# Antibody Fv variants against cellulose synthase operon protein C

The target is cellulose synthase operon protein C from Enterobacteriaceae, possibly a single domain of it.

Target sequence: MLNLARKKPADAEQVYAYGLYMSGNGQDQAALTHLAALPASQWTDNIRELDTRLRSDQVIAQANRLRDGGQETQAIALLKQAARIRAHSLDAG

Starting Fv, numbered sequentially along each chain: VH: QVQLQQSGTELMRPGASVKISCKAFGYNFEYYFMNWMKQRPGQGLDWIGYIDPGDGDTTNNRKFKGKATLTVDRSSSTAYMELSSLTSEDSAVYYCARGNLVTLSFDYWGQGTLVTVSA VL: DIVLTQSPTYLAVSLGQRATISCRASESLELNDINNLHWYQQKPGQPPKLLIYRASNLQSGIPARFSGSGSRTDFTLTINPVETDDVATYYCQQALKLPYTFGSGTKLEIK

All structures and binding outcomes here are computed predictions, with no affinity measurements behind them.

## 1. Light L98H

Light L98, in CDR-L3, rests against target Q74. Light L98H is predicted to be a large loss for binding. The mutant cannot be placed reliably on the target, so no contact explains the result. The starting design remains the reference, the best design so far and the basis for the next edit.

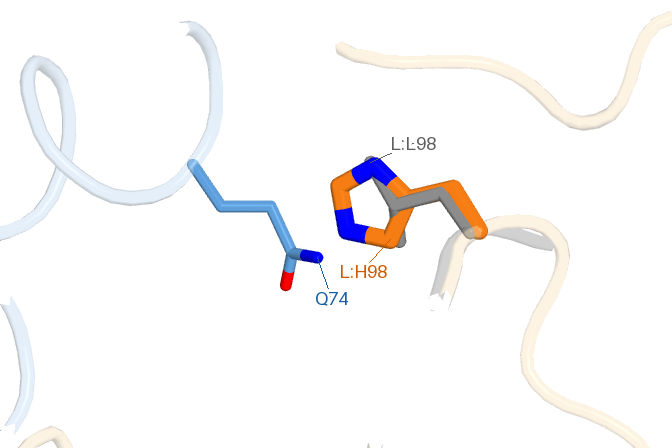
Light L98H beside target Q74, with the old side chain gray, the new one orange and target residues blue. Only one of the repeated predictions is pictured each time, with dashes for its possible hydrogen bonds; the description keeps to bonds found in a majority of the models.

## 2. Heavy L104Y

Heavy L104, in CDR-H3, lies against target Q62, L66 and L78. The L104Y mutant shows sharply reduced binding in the prediction. Its position on the target is uncertain, but a rigid aromatic ring may be too large for the space among these helical residues. The edit is dropped.

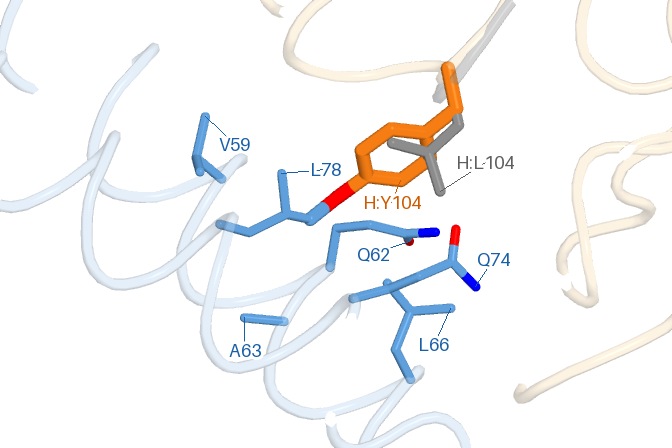
Heavy L104Y among target V59, Q62, A63, L66, Q74 and L78.

## 3. Heavy D57N and light L31G

Heavy D57, in CDR-H2, forms a salt bridge with target K80, while light L31, in CDR-L1, contacts target R65 and G69. For the mutant with both edits, the predicted strength of binding shrinks.

The Fv adopts a different pose, in which heavy N57 has no lasting contact and light G31 only grazes target R53 and D57. Losing either the charge or the leucine side chain could be responsible. Neither edit is kept.

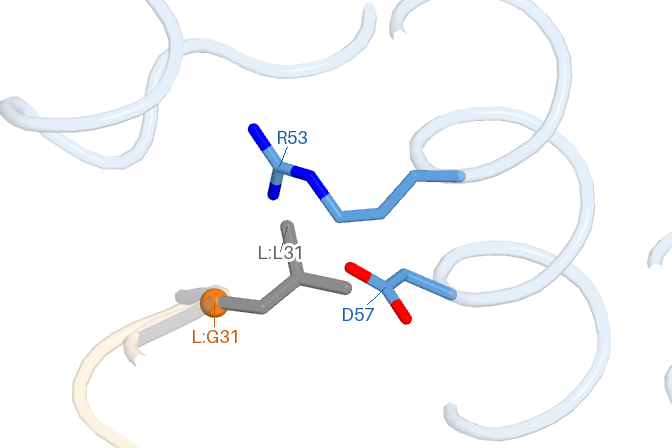
Light L31G near target R53 and D57.

## 4. Heavy L104Q

The leucine contacting target Q62, L66 and L78 now becomes glutamine. Set against the reference, the heavy L104Q mutant is a stronger predicted binder.

Heavy Q104 hydrogen-bonds to target Q62, and heavy V102 gains contact with target V59. Glutamine is slimmer and more flexible than tyrosine and, unlike leucine, can pair with a target amide, which probably suits this partly polar site. This mutant becomes the reference.

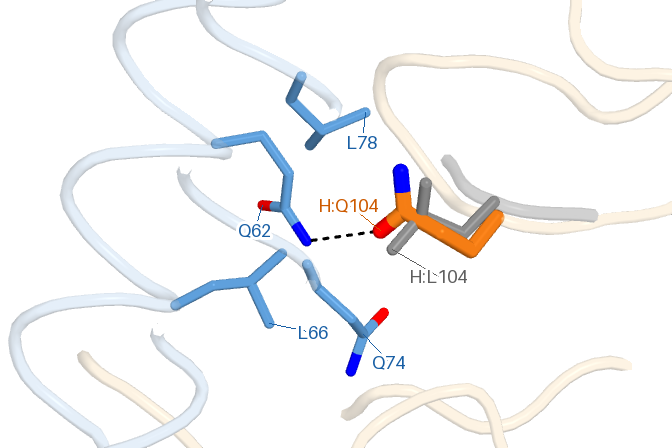
Heavy L104Q with target Q62, L66, Q74 and L78.

## 5. Heavy F33I and light L98Y

Heavy F33, in CDR-H1, covers target A77, L78 and Q81, and light L98 touches target Q74. Predicted affinity following the two edits turns out lower.

Heavy I33 reaches only Q81, while light Y98 contacts target T73 as well as Q74. Heavy E30 loses a backbone hydrogen bond to target Q81, and heavy L101 loses contact with target L78. Poorer coverage of this helix without the phenyl ring is a plausible cause, although the edits are not separated. Both are discarded.

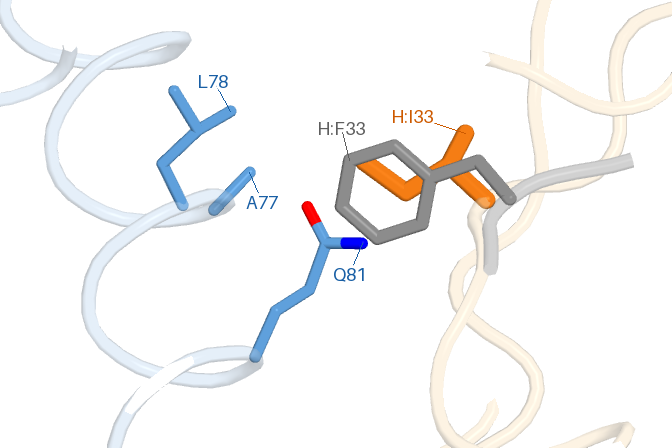
Heavy F33I against target A77, L78 and Q81.

## 6. Light Y100L

Light Y100, in CDR-L3, hydrogen-bonds to target Q74. What Y100L does, in the model, is reduce binding. Leucine has no hydroxyl and makes no persistent contact, and the bond between heavy Q104 and target Q62 also disappears. The tyrosine probably supplies a useful polar anchor, and it is retained.

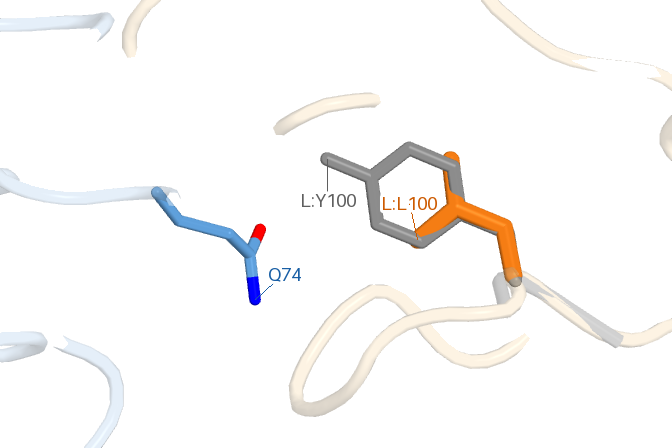
Light Y100L near target Q74.

## 7. Heavy Y31N and light L98H

Heavy Y31, in CDR-H1, contacts target I85 and H88, hydrogen-bonds to H88 and makes a backbone hydrogen bond to target Q81. Light L98 lies against target Q74. Together, the edits are a predicted gain for binding.

The pose shifts. Heavy N31 keeps the contact and bond with H88, and light H98 adds a backbone hydrogen bond to Q74. Heavy L101 trades target V59 and L78 for I85, heavy V102 reaches target R55, and heavy Q104 reaches L78, while heavy E30 loses its bond to Q81.

Light L98H alone fared poorly in mutant 1, so its effect seems to depend on the surrounding sequence and pose. Both edits enter the reference.

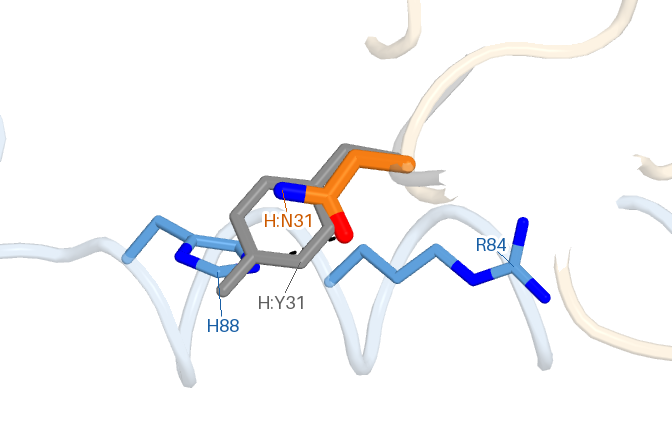
Heavy Y31N beside target R84 and H88.

## 8. Heavy Y50W

Heavy Y50, in CDR-H2, makes only slight contact with target A77. The Y50W mutant shows greatly reduced predicted binding, and no dependable binding geometry emerges. The tyrosine may help shape the binding surface in a way the larger indole cannot, but its slight contact does not explain the loss. The reference stands.

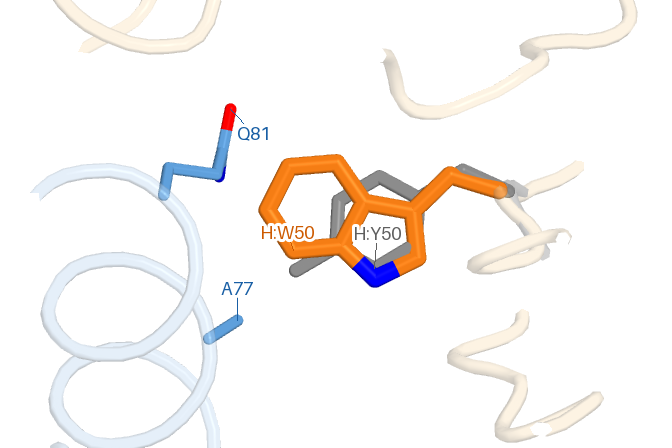
Heavy Y50W near target A77 and Q81.

## 9. Heavy E30T and N100D, light I34V and H98L

Heavy E30 (CDR-H1) and N100 (CDR-H3) graze target R84 and Q81, respectively. Light I34 (CDR-L1) contacts target Q58, and light H98 touches target Q74 and bonds to it through the backbone. For this mutant, the predicted strength of binding persists at about the same level.

Heavy T30 gains a backbone hydrogen bond to R84, and heavy D100 stays marginal. Light V34 recedes from Q58, and light L31 loses target L66, so gains and losses may cancel. Light L98 keeps both interactions with Q74, indicating that they do not require histidine. None of the edits is carried forward.

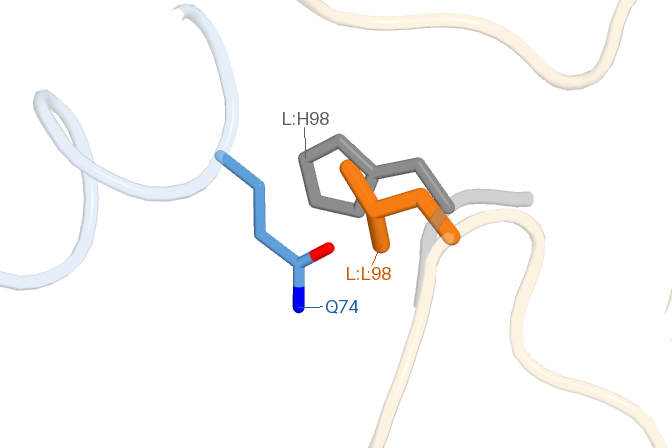
Light H98L beside target Q74.

## 10. Heavy N31Y and T59K, light L31N and A95Y

Heavy N31 bonds to target H88, and light L31 lies across target Q62, R65 and L66. Heavy T59 (CDR-H2) and light A95 (CDR-L3) skim target T73 and Q74, respectively. Compared with the reference, this mutant is a much weaker predicted binder.

Heavy Y31 contacts target I85 and H88 and regains its backbone bond to Q81. Light N31 bonds to the R65 backbone but gives up the leucine's packing, while heavy K59 and light Y95 remain peripheral. The pose shifts, and CDR-H3 exchanges target R55, L78 and I85 for Q58, V59 and Q62. Undoing the contacts gained in mutant 7 may be costly, but no single edit can be blamed. All are dropped.

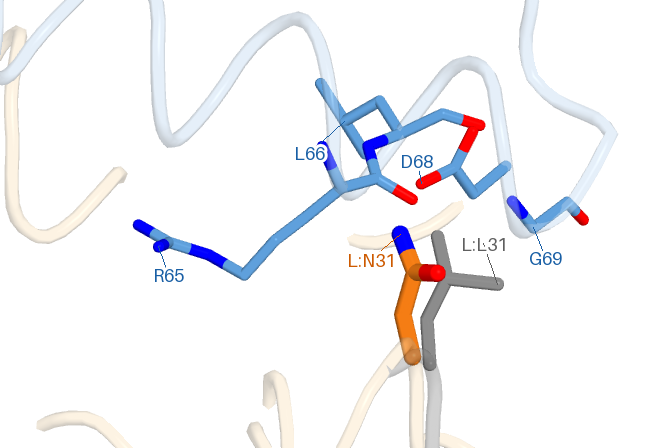
Light L31N with target R65, L66, D68 and G69.

## 11. Heavy N100D

Heavy N100, at the fringe of target Q81, is now edited alone. Predicted affinity following N100D turns out far lower.

The aspartate holds no contact, the pose shifts, and CDR-H3 again loses target R55, L78 and I85. The new charge may disturb the loop, although mutant 9 tolerates it alongside other edits, so any such effect depends on context. The asparagine stays.

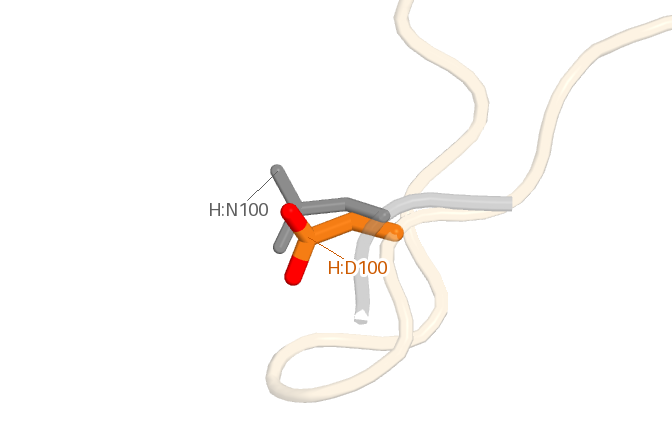
Heavy N100D, with no target residue close enough to be drawn.

## 12. Heavy N31F

Heavy N31 touches target H88 and hydrogen-bonds to it. What N31F is predicted to do is reduce binding severely. The model finds no trustworthy placement for the mutant. Ring size alone is an unlikely cause, since tyrosine fits here in earlier designs, but the lack of any polar side-chain group may matter. The edit is not kept.

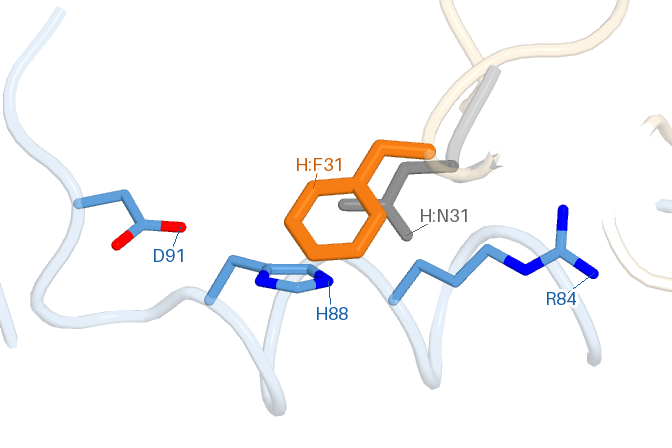
Heavy N31F near target R84, H88 and D91.

## 13. Heavy Y50H and V102A

Heavy Y50 brushes target A77, and heavy V102, in CDR-H3, contacts target R55 and I85. The pair of edits is a large predicted loss for binding.

In a shifted pose, heavy H50 has no stable contact and heavy A102 only grazes target R86. Light N32 loses its hydrogen bonds to target R65 and the A61 backbone. Alanine may be too small to seat CDR-H3, though the edit at heavy 50 could also contribute. The reference is unchanged.

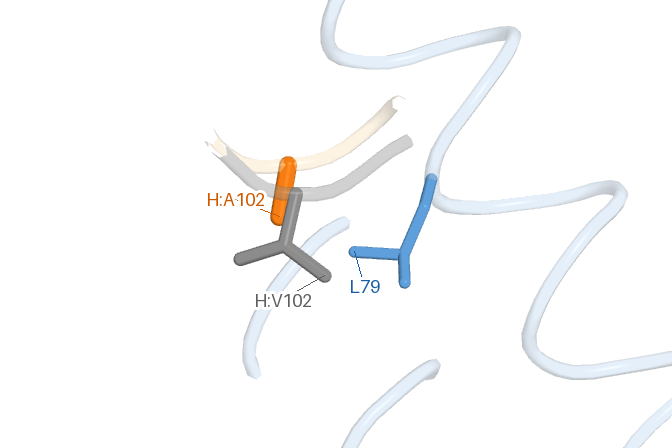
Heavy V102A near target L79.

## 14. Heavy E30Q, N31D, G54D and L101K

Heavy E30 and G54 (CDR-H2) lie at the edge of target R84, and heavy N31 bonds to target H88. Heavy L101, in CDR-H3, rests on target Q81, R84 and I85. The mutant shows much reduced binding in the prediction.

The pose is different. Heavy D31 and D54 form salt bridges with R84, and heavy Q30 contacts it and bonds to it through the backbone. Heavy K101 lies against target A77 and L78, with its positive charge close to R84. The new salt bridges apparently cannot offset the rearrangement, which may stem from putting a charge in place of a hydrophobic anchor. All four edits are discarded.

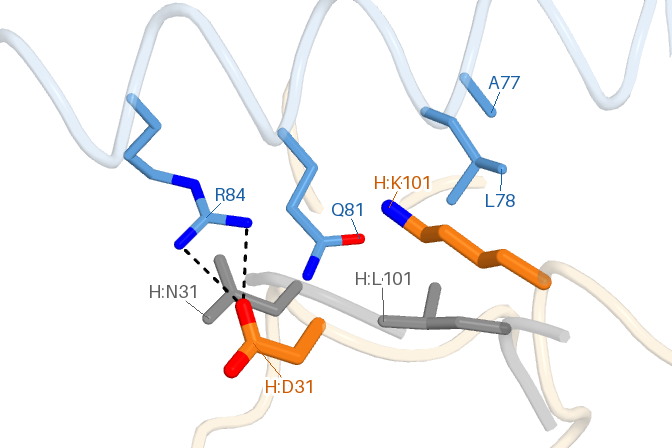
Heavy L101K and N31D with target A77, L78, Q81 and R84.

## 15. Heavy F33L, Y50H and G54T, light L96S

Heavy F33 contacts target A77 and Q81, while heavy Y50 and G54 skim target A77 and R84, respectively. Light L96, in CDR-L3, makes a backbone hydrogen bond to target Q74. For this mutant, the predicted strength of binding shrinks sharply.

Heavy L33 and H50 make only glancing contacts, heavy T54 meets R84, and light S96 keeps the backbone bond. New interactions appear, including a bond from heavy Q104 to Q81, but heavy Q104 loses target L78, and light L31 and N32 lose their packing and bond to target R65. As in mutant 5, removing the ring at heavy 33 may contribute, though it is not isolated. No edit is kept.

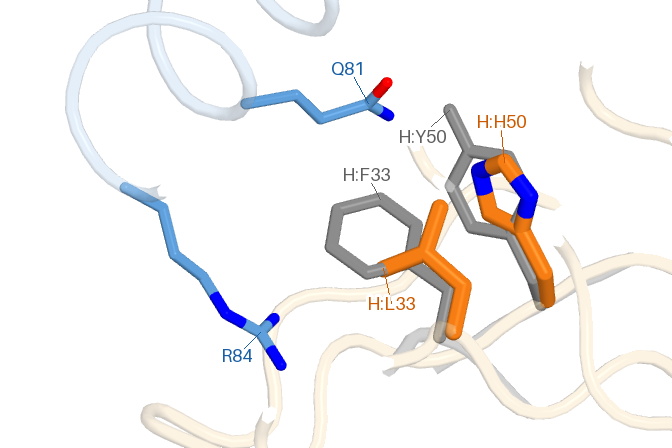
Heavy F33L and Y50H near target Q81 and R84.

## 16. Heavy N31Y, Y32W and V102W, light N32E

Heavy N31 bonds to target H88, heavy Y32 (CDR-H1) has no regular contact, and heavy V102 touches target R55 and I85. Light N32, in CDR-L1, hydrogen-bonds to target R65 and the A61 backbone. Set against the reference, this mutant is a stronger predicted binder.

Heavy W102 lies against target L32 and R55 and hydrogen-bonds to target Q58. Light E32 contacts A61 and forms a salt bridge with R65. Heavy Y31 covers target R84, A87 and H88, with a backbone bond to R84, while heavy W32 only brushes H88 and L90. Heavy Q104 gains a bond to target Q81, and light N36 and the light L31 backbone gain bonds to target Q62.

The broad indole and the complementary charge are plausible contributors, but the gain belongs to the set. All four edits enter the reference.

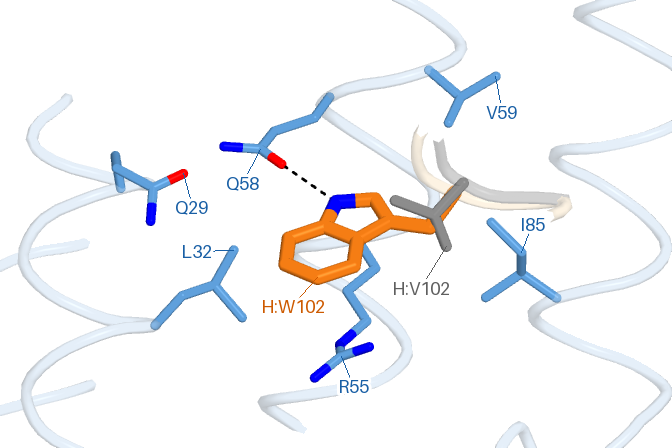
Heavy V102W among target Q29, L32, R55, Q58, V59 and I85.

## 17. Light R54N

Light R54, in CDR-L2, hydrogen-bonds to target Q58. Predicted affinity following R54N turns out lower. Asparagine only grazes Q58 and is probably too short to keep the bond. Light L31 also loses its backbone bond to target Q62, and new contacts from light E32 to Q62 and light I34 to target Q29 do not compensate. The arginine is retained.

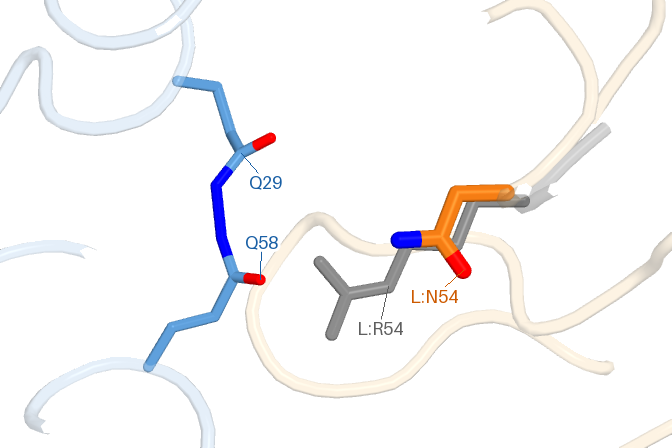
Light R54N near target Q29 and Q58.

## 18. Heavy Y27W and Y108N

Heavy Y27, in CDR-H1, skims target A92, and heavy Y108, in CDR-H3, has no consistent contact. What these edits do, in the model, is leave binding about as it was. Neither new residue engages the target, which fits their location outside the main interface. The reference is kept.

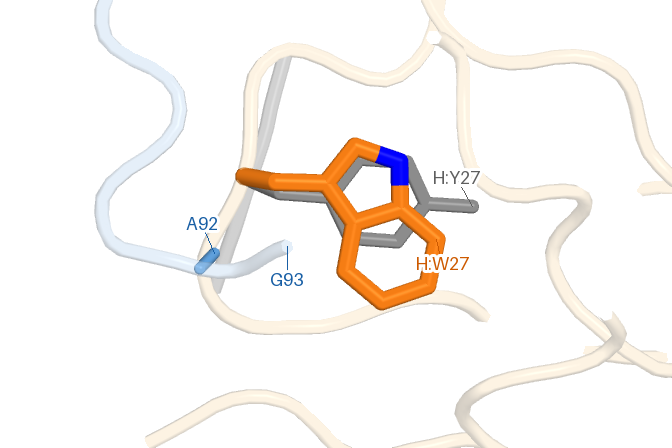
Heavy Y27W near target A92 and G93.

## Final design

Mutant 16 is the best design overall, with a confidently modelled interface and far better predicted binding than the start. It carries heavy Y32W, V102W and L104Q and light N32E and L98H, with heavy 31 back at its original tyrosine.

Final sequence: VH: QVQLQQSGTELMRPGASVKISCKAFGYNFEYWFMNWMKQRPGQGLDWIGYIDPGDGDTTNNRKFKGKATLTVDRSSSTAYMELSSLTSEDSAVYYCARGNLWTQSFDYWGQGTLVTVSA VL: DIVLTQSPTYLAVSLGQRATISCRASESLELEDINNLHWYQQKPGQPPKLLIYRASNLQSGIPARFSGSGSRTDFTLTINPVETDDVATYYCQQALKHPYTFGSGTKLEIK

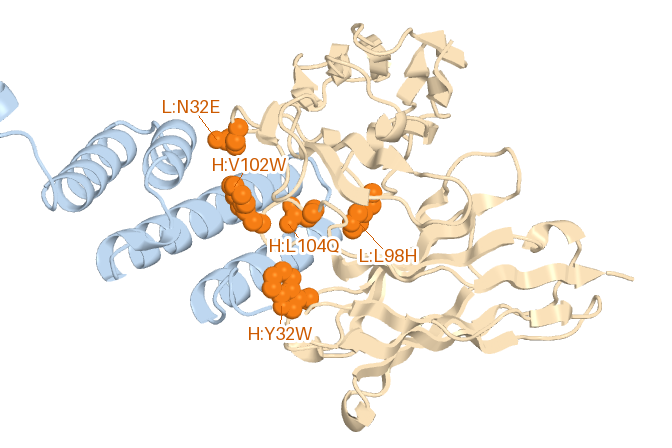
The final complex, with the target pale blue, the binder pale orange and side chains that differ from the start as orange spheres.

## What the predictions favor

Along the target helix from Q74 to R84 and on to H88, the predictions favor aromatic and hydrophobic coverage bordered by acids. Heavy F33 covers target A77 and Q81, heavy L101 covers Q81, R84 and I85, and heavy Y31 reaches H88, although asparagine also serves there. Heavy D52, D55 and D57 pair with target K80, and D52 also with R84. Light L96 and H98 hold target Q74 through their backbones, and tyrosine is preferred to leucine at light 100.

Along the target helix from R55 to L66, the favored side chains combine packing with polar partners. Heavy W102 meets target R55 and Q58, light R54 bonds to Q58, and light L31 and E32 supply a nonpolar surface and a negative charge at R65. Between the two helices, glutamine at heavy 104 is preferred to leucine or tyrosine. Single edits support heavy Q104 and light R54 and Y100, whereas the other preferences rest on modelled contacts and combined edits.

The predictions disfavor phenylalanine at heavy 31, tryptophan at heavy 50, tyrosine at heavy 104 and aspartate introduced alone at heavy 100. Combinations that shrink heavy F33, heavy V102 or light L31, or put lysine at heavy 101, also fare poorly. Added salt bridges or hydrogen bonds offer no assurance of better predicted binding when the established packing is lost.